The target was a four-helix bundle protein from a Candidatus Woesearchaeota archaeon, with the sequence: MSRNYKNMEIFKLSYELSLEISRLLDRFPEKEKDNIISQMRRAATSIPLNIAEGSVKKSPREFLNFLSYAYGSAKEIDVLLSMSKDLNYITKGEYKLLFGKLDKLMAKLFGFMENIESRFEIKKKFFTKFRNEEK

The starting binder was a nanobody (VHH), with the sequence: QVKLQQSGGGLVQPGGSLRLSCAASESISSLSFMGWYRQAPGNQRELVATISSGGYAFYADSVKGRFTISRDNAKNTVYLQMNNLEPGDTAVYYCNLTRFTLSGYITRYWGQGTQVTVSS

In silico complex, binder last:
């Protein structure tokens, strides 16, 4: 059984995205050093780090917990990229490209978490339900 | 509270096609996934397909190449085109909306369910 996170598509995608974001941030204005730059850099690196940390856990539930942290960091990047576009720190074209990569990562991360939950019979709690009438 | 209204489904012969629709009562935000799960008698509900807010689709291996998920943002509706149906696709199909809140919690909403039956 492979436990090498470096072979996981979600790790590879998040790692490459974090590098692209890091290079992008070099062009941001100095006034954002302790704000958008700092926050986006932290959020971007947190994604591959949490995937890696979770992948070495024995418990599927612990793995899911770390993947949920990675997902939360991806949501932070979603917001910060939108702000960066609205403040004209990046072009609309740059935003579209990076959002597309983020959207793909988030979708694959969601699917990966669903697969873990179903495969290891974790029947409740990670995906909290708020009921529509279904029975 | 979001309500999901499903339509479509029914009885079809093997090799046939059906199209499912699911309309959400609210605008589909950038922080959500819509999609389809199915449940056959005696089985757990399983993922069939999802589509992200940005339009990225994900499919279960068992339906790749046969099913296509799409969305119409103006109508807050997602569609599942099911081609080349097989008896193993027989199940109740549930539309799903999954939201990730800014607080980090996940909420899920389900449609009422639509029976799809594939038999000769």

The site was largely helical. Binder F33, T98 and F100 covered a patch formed by target Y71, A107 and F110, while polar contacts reached target D103, K108 and E114. Residues are numbered sequentially along each chain, without an antibody numbering scheme. All structures and binding effects described here were computed and would need to be confirmed by experiment.

## Design 1: R108→D

Binder R108, in CDR3, formed a salt bridge with target E114 and lay against target F127. With R108→D introduced, predicted affinity fell. No reliable pose emerged, but the edit probably replaced attraction to E114 with repulsion.

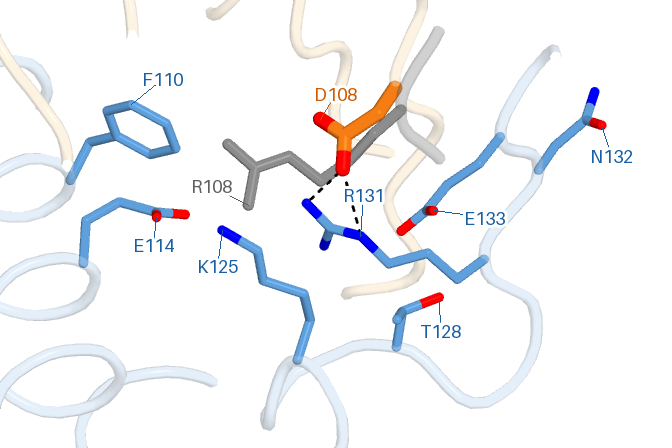
R108→D near target F110, E114 and R131, with the old side chain gray, the new one orange and target residues blue. These views use one predicted model apiece and draw its polar contacts as dashes; a bond that most other predictions lack is treated as absent in the text.

## Design 2: T107→I

Binder T107, in CDR3, only grazed target F130. Following T107→I, the modelled complex was about equally stable, and the edit was not kept. Isoleucine made the same marginal contact, apparently too little for its greater hydrophobicity to matter.

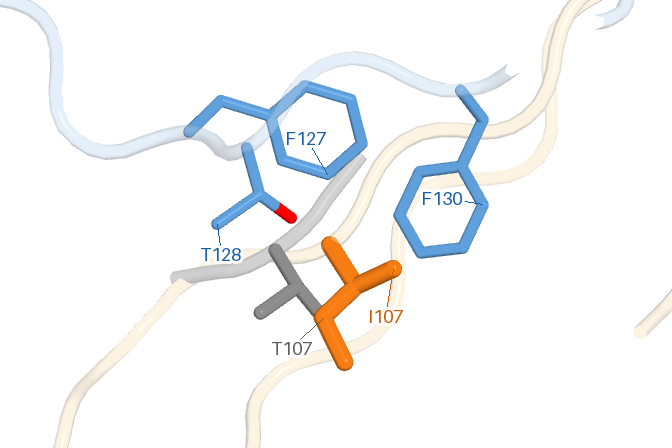
T107→I with target F127, T128 and F130.

## Design 3: F100→I

Binder F100, in CDR3, rested against target Y71 and F110. When modelled, F100→I appeared to impair binding. The binder could not be placed with confidence, though a smaller, branched side chain would plausibly cover these two rings less well.

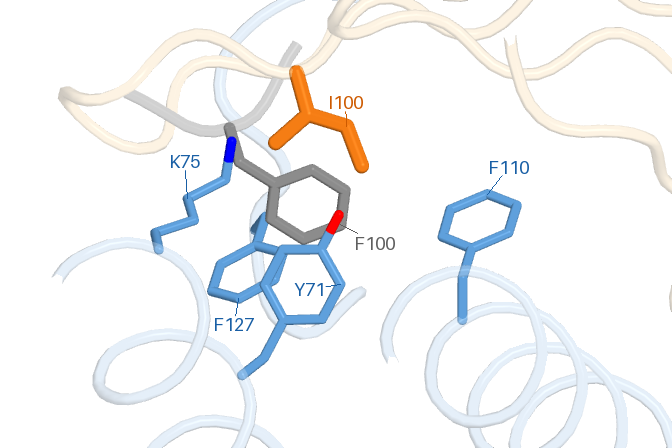
F100→I with target Y71, F110 and F127.

## Design 4: G54→D

Binder G54, in CDR2, hydrogen-bonded through its backbone to target D103. Carrying G54→D, the nanobody was predicted to bind far more weakly than the best design so far. Its pose was uncertain. An added side chain may have crowded this close approach, and aspartate would also repel D103.

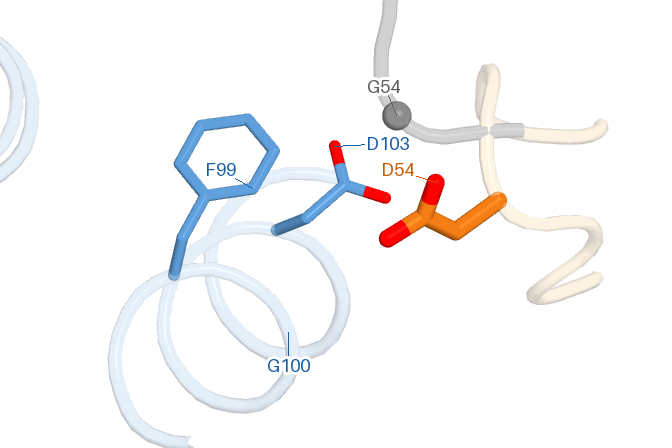
G54→D with target F99, G100 and D103.

## Design 5: L31→D/R108→L

Binder L31, in CDR1, leaned on target K75, while binder R108 engaged target E114 and F127. With L31→D/R108→L introduced, computed affinity fell. No dependable structure resulted. Both the loss of leucine packing and the loss of the salt bridge could have contributed.

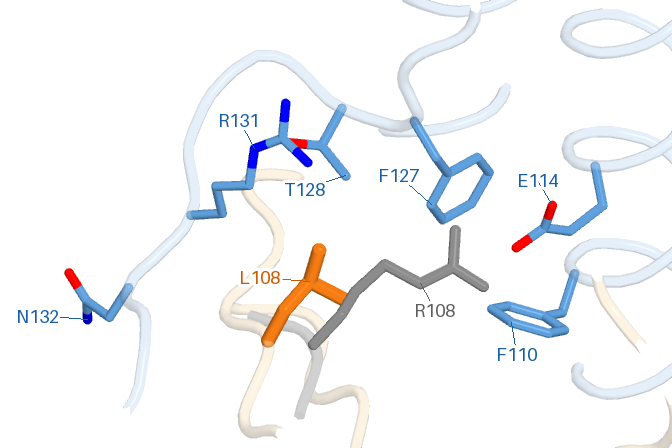
R108→L with target F110, E114 and F127.

## Design 6: T101→W/I106→Y

In the binder's CDR3, T101 had no consistent target contact, and I106 lay against target F127. Following T101→W/I106→Y, the complex was predicted to be less stable. The new contacts could not be established, but two large rings may have been more than the loop could accommodate.

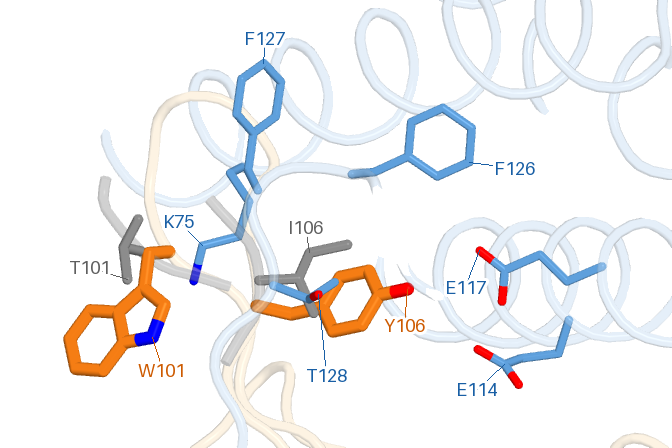
T101→W/I106→Y with target K75, F126 and F127.

## Design 7: S52→R

Binder S52, in CDR2, made a hydrogen bond to target D103. In the model, S52→R appeared to impair binding severely. No pose was trustworthy. Although arginine complements aspartate in charge, it was probably too long for a space suited to a small hydroxyl group.

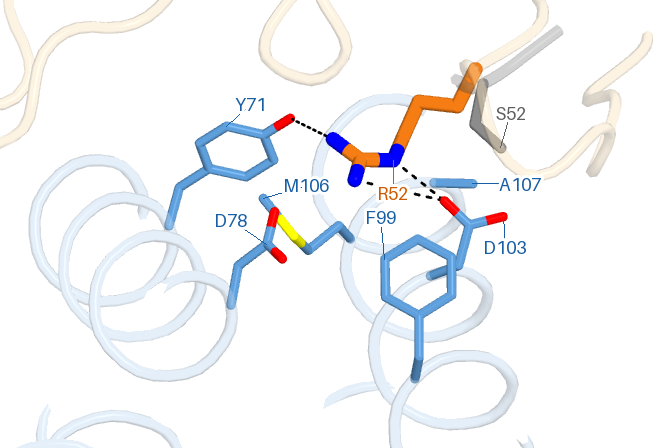
S52→R with target D103, M106 and A107.

## Design 8: G54→R

G54→R placed a positive side chain where the binder's backbone bonded to target D103. This nanobody was expected to bind more weakly than the best design so far, still the starting sequence. Its placement was unresolved. Since both charges fared poorly here, lack of room or a need for glycine's flexibility seemed likely, with repulsion perhaps explaining the larger penalty for aspartate.

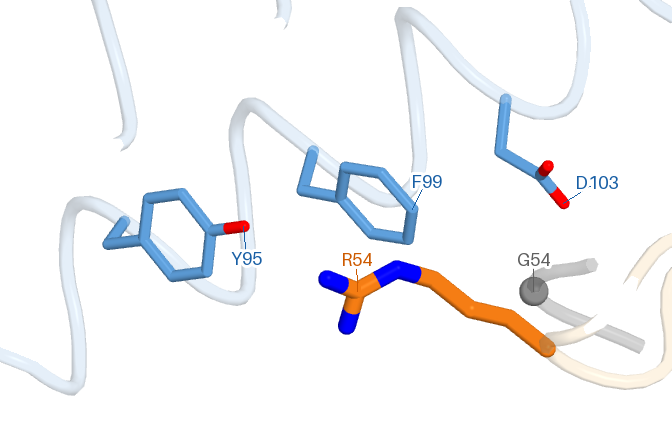
G54→R laid onto the earlier design's pose, with target Y95, F99 and D103.

## Design 9: T101→D/I106→A

Binder T101 lacked a steady partner, whereas binder I106 contacted target F127. With T101→D/I106→A introduced, predicted affinity rose, and both edits were carried forward.

Binder D101 lightly touched target G72 and K75, and A106 still reached target F127. Binder S30 gained a backbone hydrogen bond to target K75, and binder F100 now also met F127. Alanine may have made room for that ring, while aspartate may have suited the nearby lysine, but neither edit was tested alone.

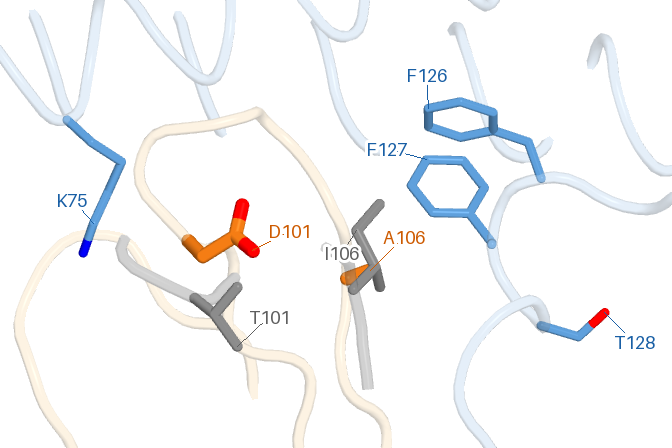
T101→D/I106→A with target K75, F126 and F127.

## Design 10: T98→V

Binder T98, in CDR3, sat against target F110. Following T98→V, the modelled complex was less stable than that of the best design so far. Valine kept the contact, but packing was lost between binder K3 and target E134, binder L31 and target A74, and binder Y37 and target E114. Because valine and threonine are similar in shape, the hydroxyl may have helped to position the binder.

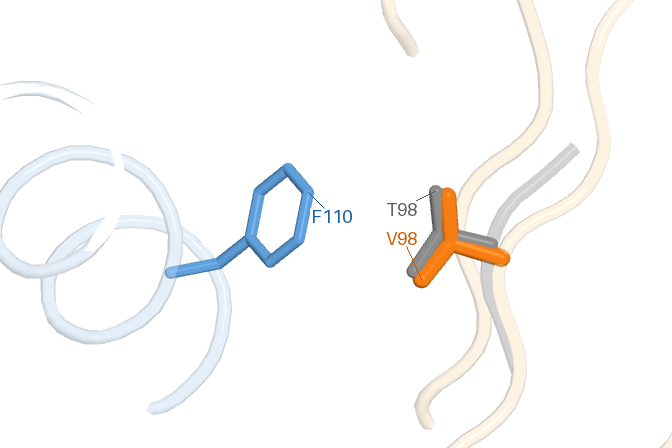
T98→V with target F110.

## Design 11: Y56→F

Binder Y56, in CDR2, lay across target K104 and A107 and hydrogen-bonded to target K108. Modelling Y56→F suggested impaired binding.

Phenylalanine lost the hydrogen bond and settled against target D103 and K104 in a shifted pose. Binder Q44, F58 and R108 gained contacts with target E121, F112 and F130, respectively. However, binder S30 lost its hydrogen bonds to target K75 and D78, and binder K3 left target E134. The tyrosine hydroxyl therefore probably helped to anchor the binder's orientation.

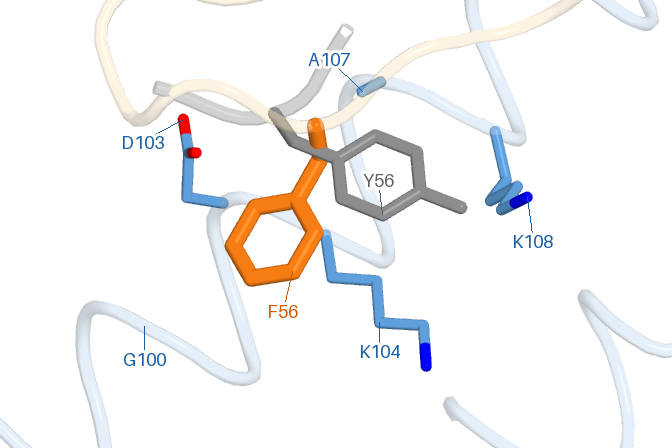
Y56→F with target D103, K104, A107 and K108.

## Design 12: S29→P

Binder S29, in CDR1, made no lasting contact with the target. Carrying S29→P, the nanobody was predicted to bind more strongly than the best design so far, and the edit was retained. Proline had no steady contact either, but nearby binder L31 gained target D103 and lost target M106, while binder K3 parted from target E134. Proline restricts the backbone and may have held the loop in a favorable shape.

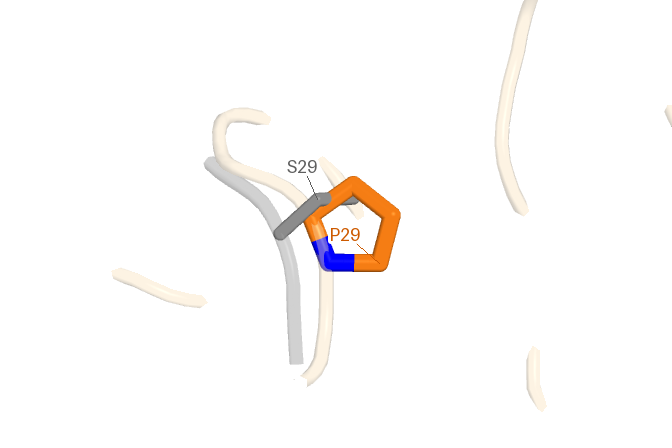
S29→P, with no target residue close enough to be drawn.

## Design 13: L102→R/A106→I

In CDR3, binder L102 rested on target K75 and binder A106 on target F127. With L102→R/A106→I introduced, computed affinity fell. Arginine packed against target E76 and formed a salt bridge with it, and isoleucine maintained the F127 contact. The bridge may not have repaid the lost packing on K75, or the restored bulk at position 106 may have been costly.

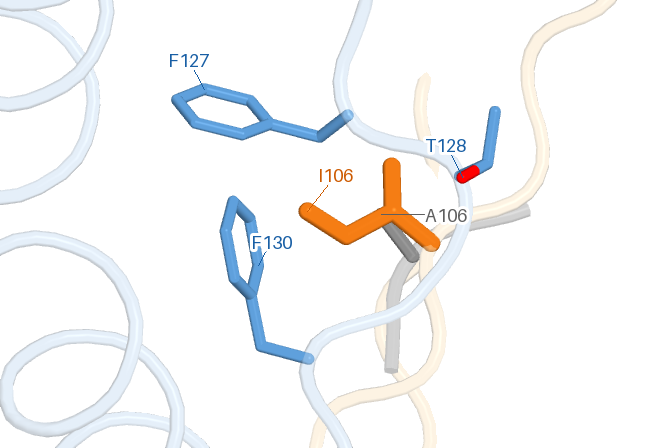
A106→I with target F127, T128 and F130.

## Design 14: L31→F/G104→Y

Binder L31 now occupied a pocket lined by target A74, K75, D78, F99, L102 and D103. Binder G104, in CDR3, brushed target S68, Y71 and G72. Following L31→F/G104→Y, the complex was predicted to be far less stable. No convincing pose was found. Either ring could have clashed with the helices, one by overfilling the pocket and the other by intruding where glycine approached closely.

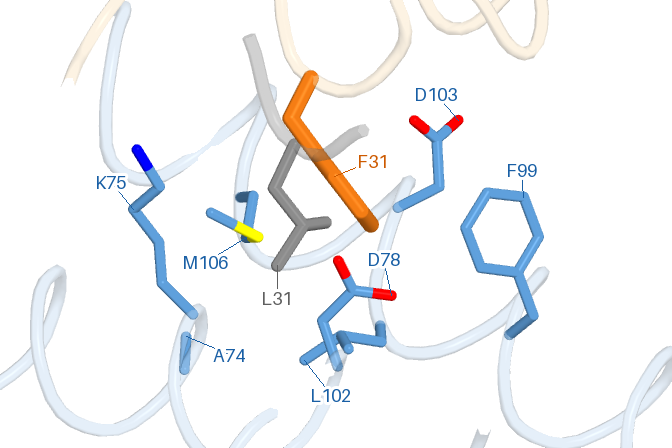
L31→F with target A74, K75, D78, F99, L102 and D103.

## Design 15: S30→F/F58→E

Binder S30, in CDR1, hydrogen-bonded to target D78 and, through its backbone, to target K75, and also touched target F99. Binder F58, in CDR2, had no steady contact at this stage. When modelled, S30→F/F58→E appeared to weaken binding.

Binder F30 lay against D78 without either hydrogen bond, and binder L31 lost target F99, L102 and D103. These losses probably outweighed a new salt bridge from binder E58 to target K108 and a backbone hydrogen bond from binder F100 to target K75.

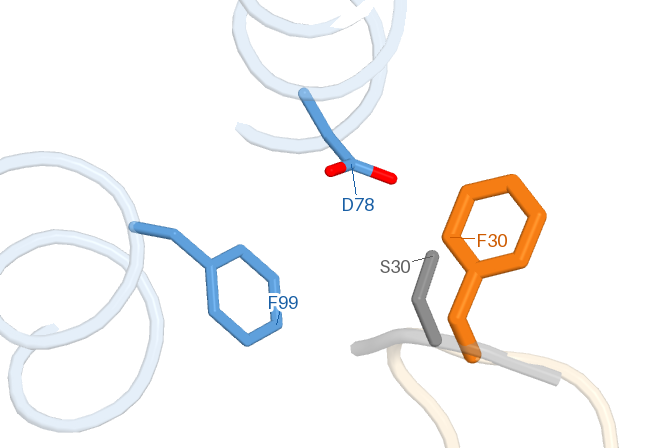
S30→F with target D78 and F99.

## Design 16: R99→T

Binder R99, in CDR3, had no persistent partner on the target. Carrying R99→T, the nanobody was expected to bind more strongly than the best design so far, and the edit was kept. Threonine likewise made no steady contact, so the contacts did not explain the gain.

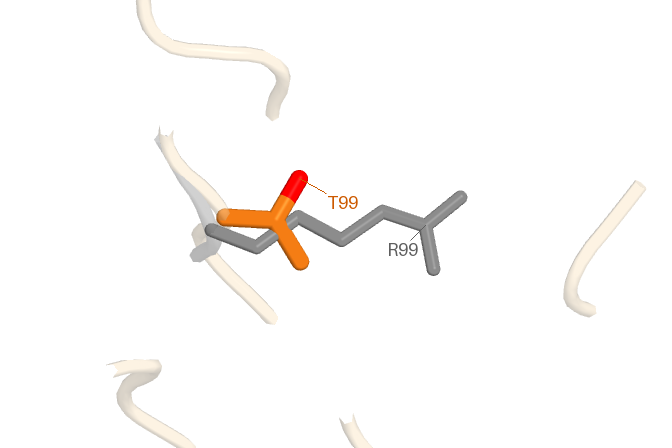
R99→T, with no target residue near enough to be shown.

## The resulting binder

The best design overall carried S29→P/R99→T/T101→D/I106→A and was predicted to bind far better than the starting nanobody. Its sequence was: QVKLQQSGGGLVQPGGSLRLSCAASESIPSLSFMGWYRQAPGNQRELVATISSGGYAFYADSVKGRFTISRDNAKNTVYLQMNNLEPGDTAVYYCNLTTFDLSGYATRYWGQGTQVTVSS

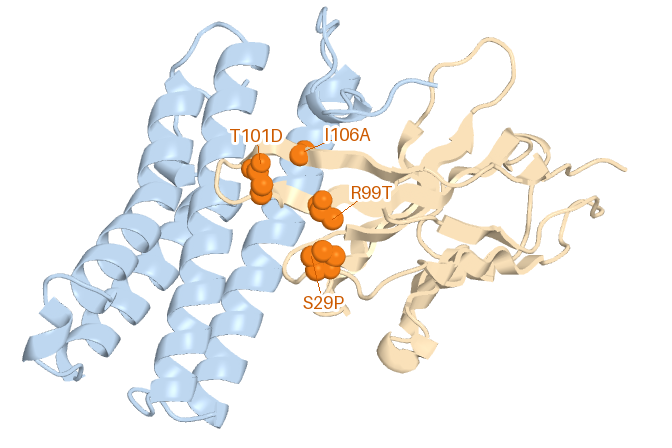
The whole final complex, with the target pale blue, the binder pale orange and side chains that differ from the start as orange spheres.

The predictions favored a binder that covered target Y71, F110 and F127 with aromatic side chains, here F33 and F100, supported by threonine at binder position 98. Leucine at binder position 31 fitted the neighboring pocket. Closely fitted polar groups surrounded this packing: binder S30 met target K75 and D78, the small binder residues S52 and G54 met target D103, the hydroxyl of binder Y56 met target K108, and binder Y37 and the positive R108 met target E114.

In the binder's loops, the predictions also favored proline at 29, threonine at 99, and the pairing of a small A106 with an acidic D101, which formed a salt bridge with target R131 in the final model. They disfavored large or charged side chains at binder positions 52 and 54, charge reversal at 108, loss of the ring at 100 or the hydroxyls at 56 and 98, and paired aromatic additions at 31 and 104 or at 101 and 106. Nor did they favor new salt bridges in designs that gave up existing packing or hydrogen bonds.